# Mutational analysis of an antibody Fv against a bacterial gamma carbonic anhydrase family protein

The target is a bacterial gamma carbonic anhydrase family protein.

Target sequence: MLLSHVGRSPRIEPSAYVAPTATVCGDVVIGAKCRIMHGASIVAEGGQIEIGECCIIMENAVVRSTGRHSTRIGSHCLVGPNAHLVGCVVEDEVFIATGAAIFHGARRR

Starting Fv, numbered sequentially along each chain: VH: QVQLQESGAELMKPGASVKLSCKTSGYDFLFLKFEWLKQRPGHGLEWVGEILVFFGKTKYNEKFKGRATFTADTSSNMAYMQLSSLTTEDSAIYYCARRDNEVGYGGEYWGQGTSVTVSS VL: DIVMTQSPSSLSVSAGEKVTLSCKSSQSLVNSLSGNNRLAWYQQKPGQAPKLLIYGASTRYSGVPDRFTGSGSGTDFTLTISSVQAEDLAVYYCQNDLQAPYTFGAGTKLELK

Co-folded model of the target and the binder:
Amino acid sequence: MLLSHVGRSPRIEPSAYVAPTATVCGDVVIGAKCRIMHGASIVAEGGQIEIGECCIIMENAVVRSTGRHSTRIGSHCLVGPNAHLVGCVVEDEVFIATGAAIFHGARRR
Amino acid sequence: QVQLQESGAELMKPGASVKLSCKTSGYDFLFLKFEWLKQRPGHGLEWVGEILVFFGKTKYNEKFKGRATFTADTSSNMAYMQLSSLTTEDSAIYYCARRDNEVGYGGEYWGQGTSVTVSS
Amino acid sequence: DIVMTQSPSSLSVSAGEKVTLSCKSSQSLVNSLSGNNRLAWYQQKPGQAPKLLIYGASTRYSGVPDRFTGSGSGTDFTLTISSVQAEDLAVYYCQNDLQAPYTFGAGTKLELK
């Protein structure tokens, strides 16, 4: 389900898959060949969310940005089921474990 | 403890192909990145390339592109490097290194190295 | 390719001395996404595989003694050994960890008197 927030709408590359039960809301950019799985929530409450190419956002994962902190995810990342990413930067080729919680300022090798 | 076992020393003729292996133990082979590195006597380290197992994504140093091929077999927990059209310049110790790309801390582990000697 | 330049090429010191090794890159090693300095330091003892010491320019890898300190940013990086020990005899390499090909410097050989 694609939703606008404060006049801003998701921009999703045509080759990306967004599951019917996933929610993508606000200023969200999703790169080519991404898969946004069932029940995932990608919500730019403030700021922006940018996701690179070939990422998988798994079931019921939550990706949010806030007014103070945008969220940026690189390419070839895996965000595990029920993970929570809020206002953080994840570099390319990083895998986020099931249920992990990462908030602003977090960096991965 | 994580261990990497590399295949044994190889004696090769120019023009041949060699396939080196790197076996690992432990959790979630799919979440690993394997890097391959070359070290000639009297020279430093040279990055040959890598494979990110989950996506099958490979990167090659252009110096080896077209001659090096990386594969991974999840059923046996094996990473492979095949190097074709060997020359004496390919005589070196070849290392495999694995990097855990999963969340938290990225562990990094190196094999003991495989000696490849190419001589006529 | 990013060229990594290490100096000095070799260094001979007494145990207990402080040592500073230099690494310079031909391009900035700052990851534009994260702001991290993508520079790694490796130690290679004779007859052994390299071991990761420092990543992200300044973060010690697990199990690395406190006497090893990485610093610097952008194009200029330093590895400092505050009190050299006998087991620190090795070649030290810096590596571009920003973009492929992930090039290494030529190494600095540390010898003990």

None of these antibodies has been made or assayed; all structures and binding effects are computed.

## 1. Heavy-chain F55N+G104T

With heavy-chain F55N+G104T in place, predicted binding falls sharply from the starting design, the initial reference. F55, in CDR-H2, rests against target I56, H76 and F95, while G104, in CDR-H3, grazes target R108. The variant cannot be placed reliably. A polar asparagine probably suits this largely hydrophobic patch poorly, but either mutation could be responsible.

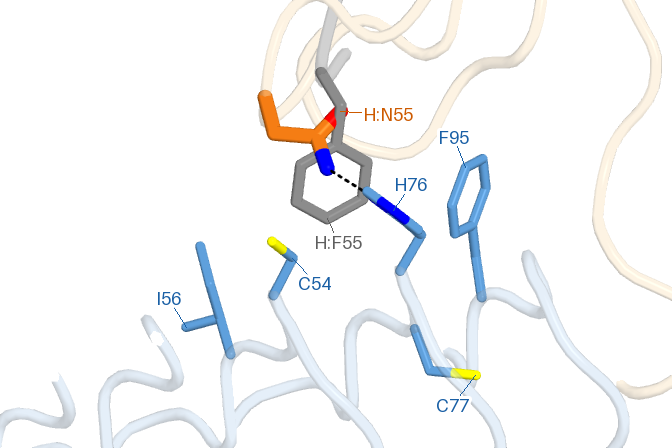
Heavy-chain F55N near target I56, H76 and F95, with the old side chain gray, the new one orange and target residues blue. In every panel, a dashed line is a polar contact in that particular model; some don't hold up in repeat predictions, and the text doesn't count them.

## 2. Heavy-chain F55I

The heavy-chain F55I variant, set against the reference, is predicted to be a much weaker binder. Again no dependable binding mode emerges. Since isoleucine is also hydrophobic, the patch seems to need the size or flatness of the aromatic ring.

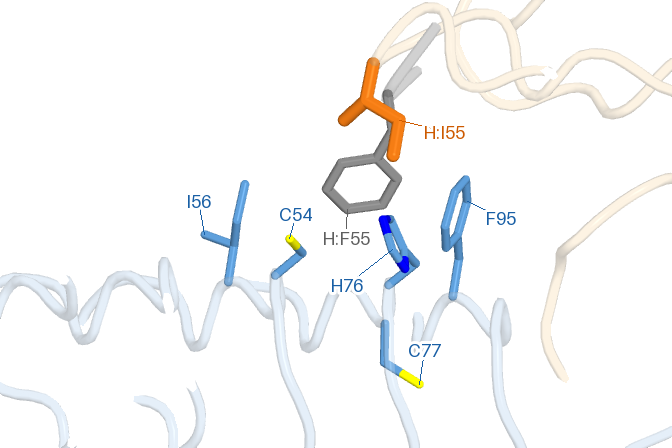
Heavy-chain F55I, overlaid on the reference pose, near target I56, H76 and F95.

## 3. Heavy-chain L52M

Heavy-chain L52M makes modelled binding weaker. Methionine keeps this CDR-H2 position against target E93 and F95, but heavy-chain K33 loses its salt bridge to E93, and heavy-chain N101 its hydrogen bonds to the E93 and F95 backbone. The longer side chain may unsettle these neighbours.

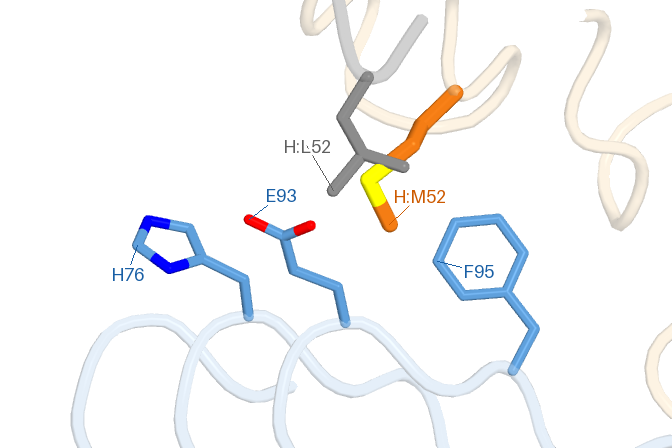
Heavy-chain L52M beside target H76, E93 and F95.

## 4. Heavy-chain N101Y + light-chain L33D

The predicted outcome of heavy-chain N101Y + light-chain L33D is a loss of binding. In CDR-H3, tyrosine gives up the asparagine's hydrogen bonds and only brushes target F95, I96 and A97; heavy-chain V103 also loses its backbone bond to F95. In CDR-L1, aspartate forms a salt bridge with target R72 but forfeits the leucine's contact with target V89 and E91. The two effects cannot be separated.

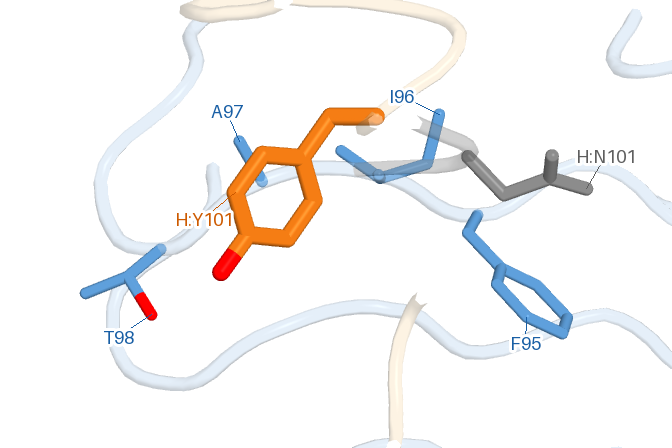
Heavy-chain N101Y near target F95, I96 and A97, with the reference overlaid on the new pose.

## 5. Heavy-chain V103E

With heavy-chain V103E in place, computed binding stays about level, and the reference is unchanged. This CDR-H3 residue retains its backbone hydrogen bond to target F95 and its contact with target I96. The glutamate adds a salt bridge to target R107, whose benefit may be offset by the cost of shedding water.

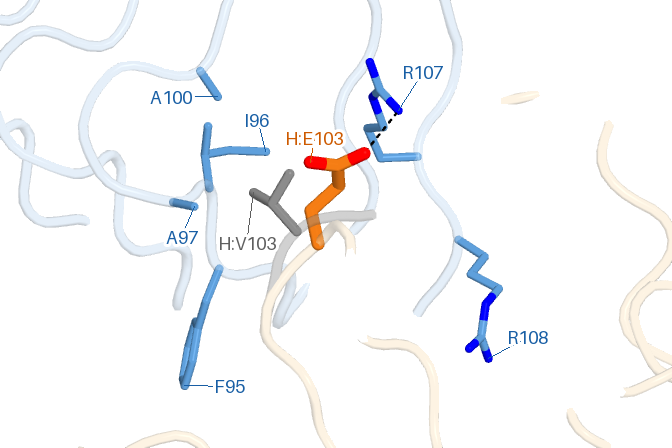
Heavy-chain V103E among target F95, I96, R107 and R108.

## 6. Heavy-chain G106D

The heavy-chain G106D variant is predicted to bind more strongly than the reference, and replaces it. The CDR-H3 glycine has no stable target contact, and aspartate only skims target R108. Heavy-chain F55 now reaches target C77, but it also does so in trial 5, without benefit. The contacts therefore explain little; attraction to the target's arginine-rich tail or a stiffer loop may contribute.

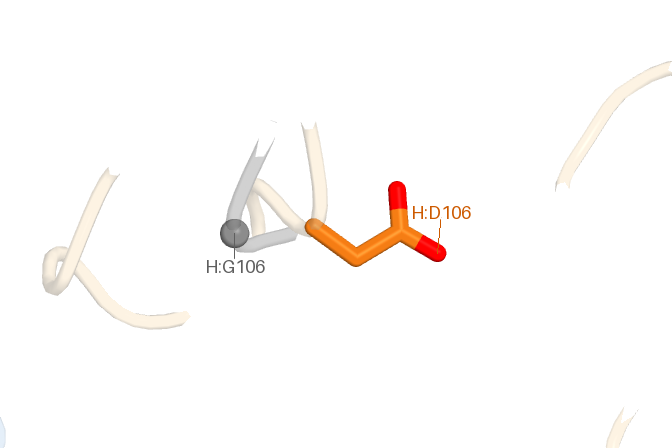
Heavy-chain G106D, with no target residue near enough to draw.

## 7. Heavy-chain N101Y + light-chain Y55D

Heavy-chain N101Y + light-chain Y55D makes predicted binding far weaker. At the framework position, aspartate turns a glancing contact with target R108 into a salt bridge. Heavy-chain Y101 hydrogen-bonds to the backbone of target A97, R108 and R109 instead of E93 and F95. Heavy-chain F31 leaves target F95, and heavy-chain K33 and L52 leave target E93. The new contacts apparently cannot replace the old, though neither mutation is isolated.

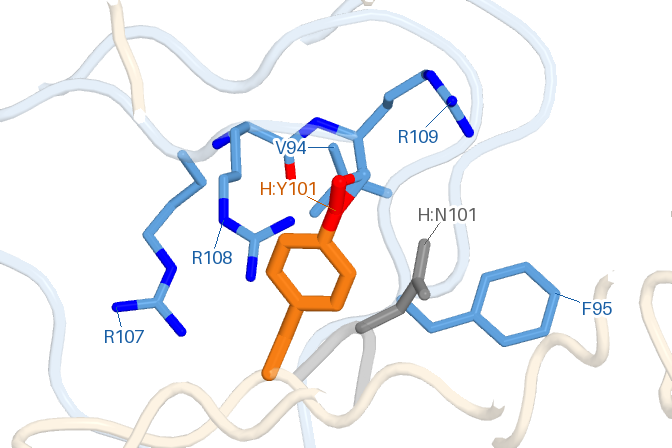
Heavy-chain N101Y near target V94, R108 and R109, with the reference overlaid on the new pose.

## 8. Heavy-chain E102R+V103E

For engagement of the target, heavy-chain E102R+V103E brings a predicted improvement, and both mutations join G106D in the reference. In CDR-H3, E102 lies against target A97, whereas arginine lies against target F95, where its long side chain could cover the ring. E103 keeps the backbone bond to F95 but lacks the valine's contact with target I96. V103E alone is neutral in trial 5, which points toward E102R, but the background differs and the pair may cooperate.

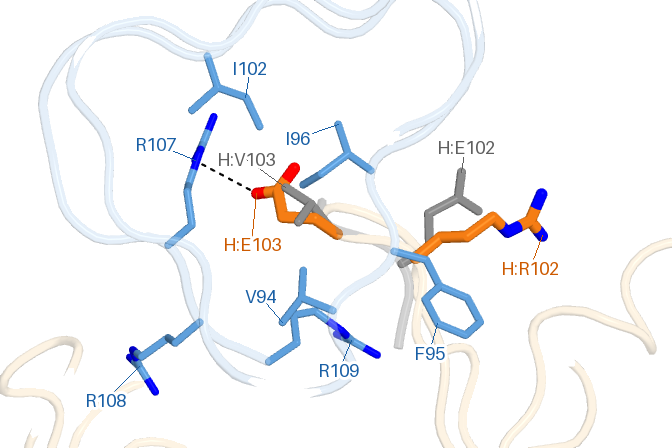
Heavy-chain E102R+V103E near target F95, I96 and R107.

## 9. Heavy-chain R99P+R102K

With heavy-chain R99P+R102K in place, expected binding drops steeply. In the reference, R99 makes only marginal contact with target R109 and R102 leans on target F95; the variant has no trustworthy modelled arrangement. Proline could distort CDR-H3, or lysine could cover the ring less well.

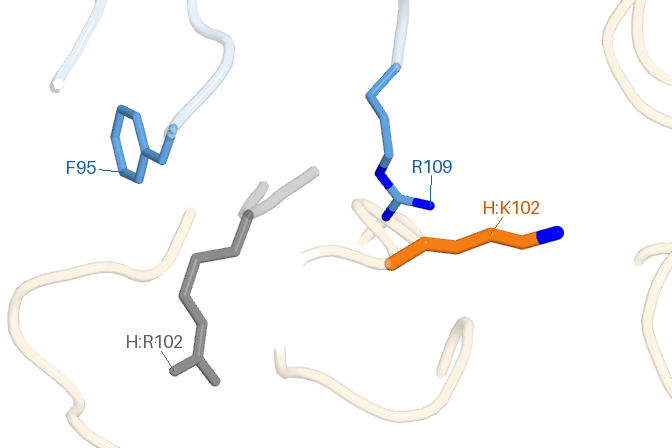
Heavy-chain R102K, overlaid on the reference pose, near target F95 and R109.

## 10. Heavy-chain E50R

Compared with the reference, the heavy-chain E50R variant is a far weaker binder in the model. Arginine converts a like-charge approach between CDR-H2 and target E93 into a salt bridge, yet heavy-chain K57 and K59 lose their own bridges to E93. The original glutamate may organize these lysines, whereas arginine may repel or displace them.

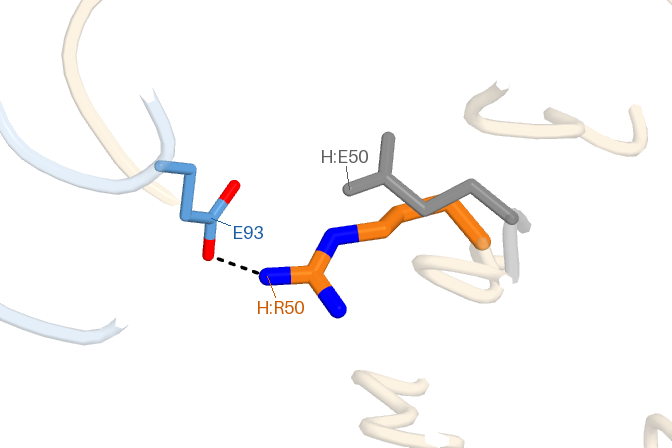
Heavy-chain E50R beside target E93.

## 11. Light-chain Y55F

Light-chain Y55F makes predicted binding essentially no different, and is not retained. Tyrosine grazes target R108, while phenylalanine settles against target R109. The hydroxyl of this framework residue appears dispensable.

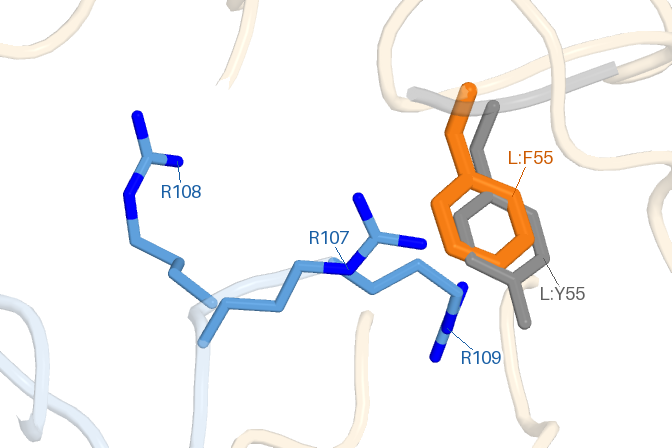
Light-chain Y55F near target R107, R108 and R109.

## 12. Heavy-chain D100Y

The computed outcome of heavy-chain D100Y is a large loss of binding. The aspartate has no persistent target contact, tyrosine scarcely reaches target F95, and light-chain L33 slips off target V89. These small changes hardly explain the result; D100 may help to shape CDR-H3.

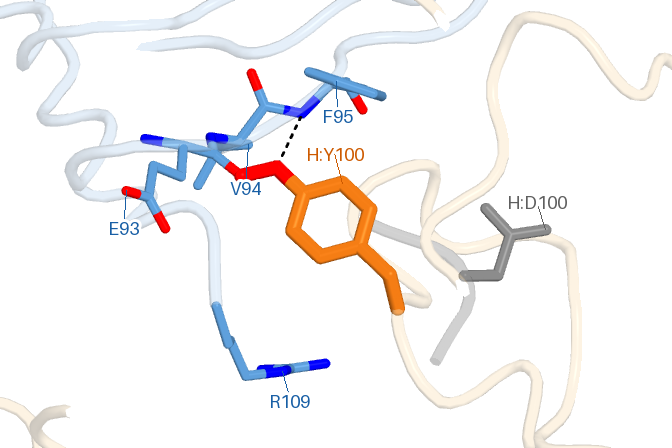
Heavy-chain D100Y near target E93, F95 and R109.

## 13. Light-chain N36Q

With light-chain N36Q in place, predicted binding stays roughly level, so the reference stands. The CDR-L1 asparagine hydrogen-bonds to target E91, whereas the longer glutamine lies against target R107. Light-chain N31 also releases E91, while heavy-chain R99 gains a hydrogen bond to the backbone of target R109. These changes may roughly cancel.

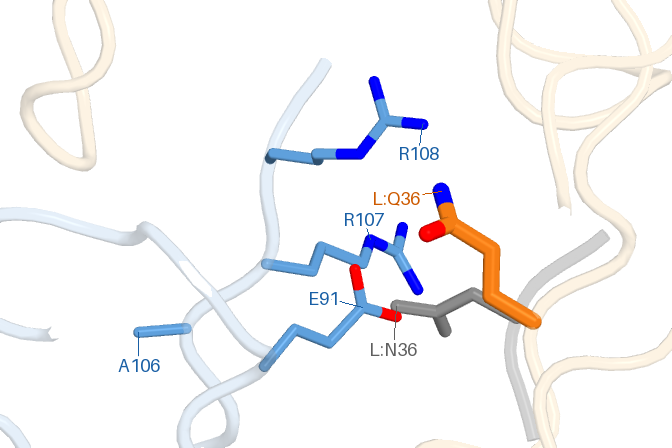
Light-chain N36Q near target E91 and R107.

## 14. Heavy-chain N101V

The heavy-chain N101V variant is expected to bind much more weakly than the reference. No convincing complex is obtained. Valine lacks the amide that hydrogen-bonds to the backbone of target E93, which suggests that this bond helps anchor CDR-H3.

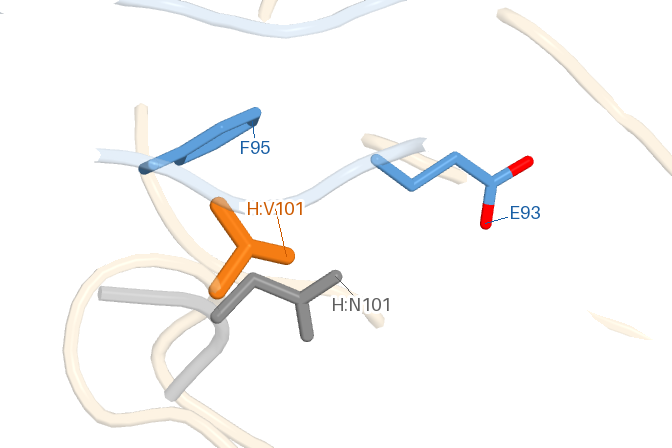
Heavy-chain N101V, overlaid on the reference pose, near target E93 and F95.

## 15. Heavy-chain N101L + light-chain L33F

Heavy-chain N101L + light-chain L33F makes modelled binding much weaker. Leucine preserves the backbone bond to target F95 but not the bond to target E93, and heavy-chain L52 and E103 lose their hold on F95. The light-chain phenylalanine extends its contacts to target I73 and G74. The result fits a need for asparagine at heavy-chain 101, although the bulkier light-chain residue may share responsibility.

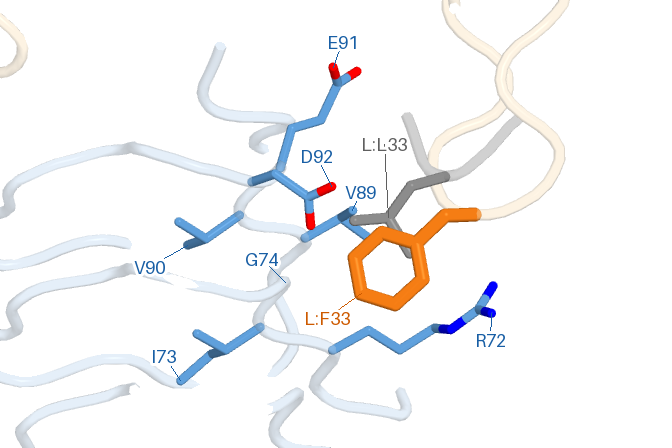
Light-chain L33F among target R72, I73, G74, V89 and E91.

## 16. Heavy-chain F31I

Heavy-chain F31I brings a large predicted loss in engagement of the target. The CDR-H1 phenylalanine sits against target L78 and F95, whereas isoleucine keeps only faint contact with F95. The antibody shifts, and heavy-chain F54 and R102 leave target L78 and F95, respectively. The ring probably supports the surrounding hydrophobic cluster.

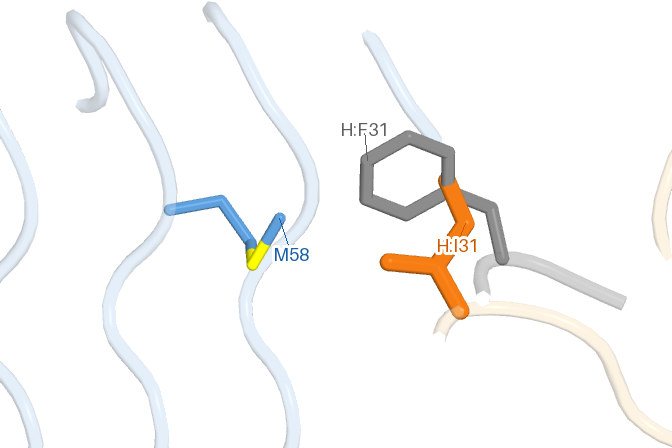
Heavy-chain F31I near target M58, with the reference overlaid on the new pose.

## 17. Light-chain N36D

With light-chain N36D in place, predicted binding falls markedly. Aspartate loses the hydrogen bond to target E91 and only brushes target A106 and R107. The antibody repositions, and light-chain N31 and S34 lose interactions with E91. Since neutral glutamine is tolerated here, repulsion from E91 is the likelier cause than the missing bond.

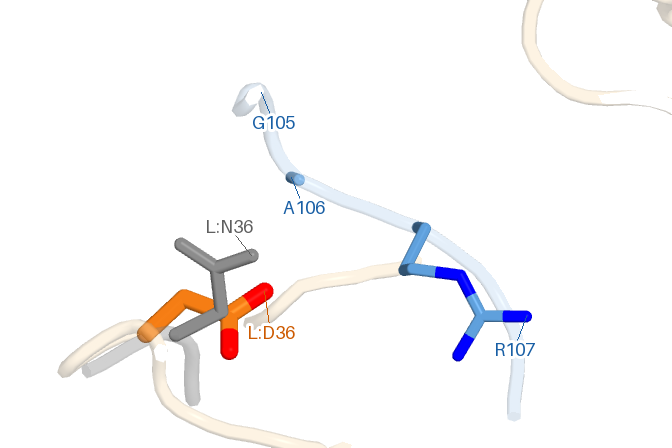
Light-chain N36D near target A106 and R107, with the reference overlaid on the new pose.

## Final design and target preferences

The best design, from trial 8, carries heavy-chain E102R+V103E+G106D. It has a confidently modelled interface and is predicted to bind far better than the starting Fv.

Final sequence: VH: QVQLQESGAELMKPGASVKLSCKTSGYDFLFLKFEWLKQRPGHGLEWVGEILVFFGKTKYNEKFKGRATFTADTSSNMAYMQLSSLTTEDSAIYYCARRDNREGYDGEYWGQGTSVTVSS VL: DIVMTQSPSSLSVSAGEKVTLSCKSSQSLVNSLSGNNRLAWYQQKPGQAPKLLIYGASTRYSGVPDRFTGSGSGTDFTLTISSVQAEDLAVYYCQNDLQAPYTFGAGTKLELK

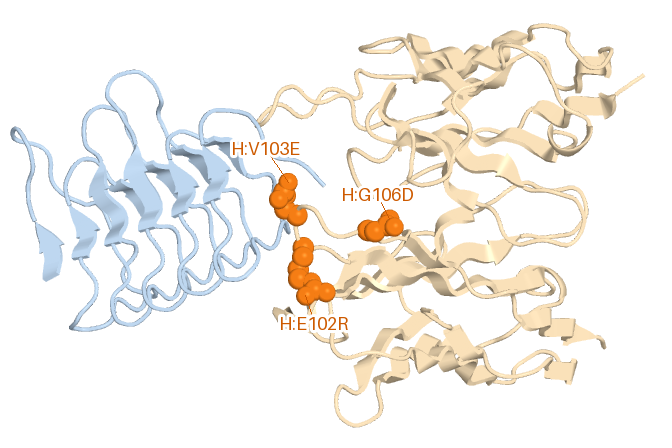
The final complex, with the target pale blue, the antibody pale orange and the mutated side chains as orange spheres.

The predictions favor aromatic rings at heavy-chain 31 and 55, which join heavy-chain L52 and F54 on the patch formed by target I56, L78 and F95. They favor asparagine at heavy-chain 101, bonded to the backbone of target E93 and F95, followed by arginine and glutamate at 102 and 103, with aspartates at 100 and 106.

Around target E93, the preferred arrangement keeps heavy-chain K33, K57 and K59 together with E50. Around target E91, it keeps light-chain N31, S34 and R38, with L33 alongside and a neutral amide at 36.

The predictions argue against isoleucine in place of the heavy-chain rings at 31 and 55, hydrophobic or aromatic replacements for heavy-chain N101, and a negative charge at light-chain 36. A new salt bridge is no guarantee of better predicted binding, especially when it comes at the expense of contacts with target E93 and F95.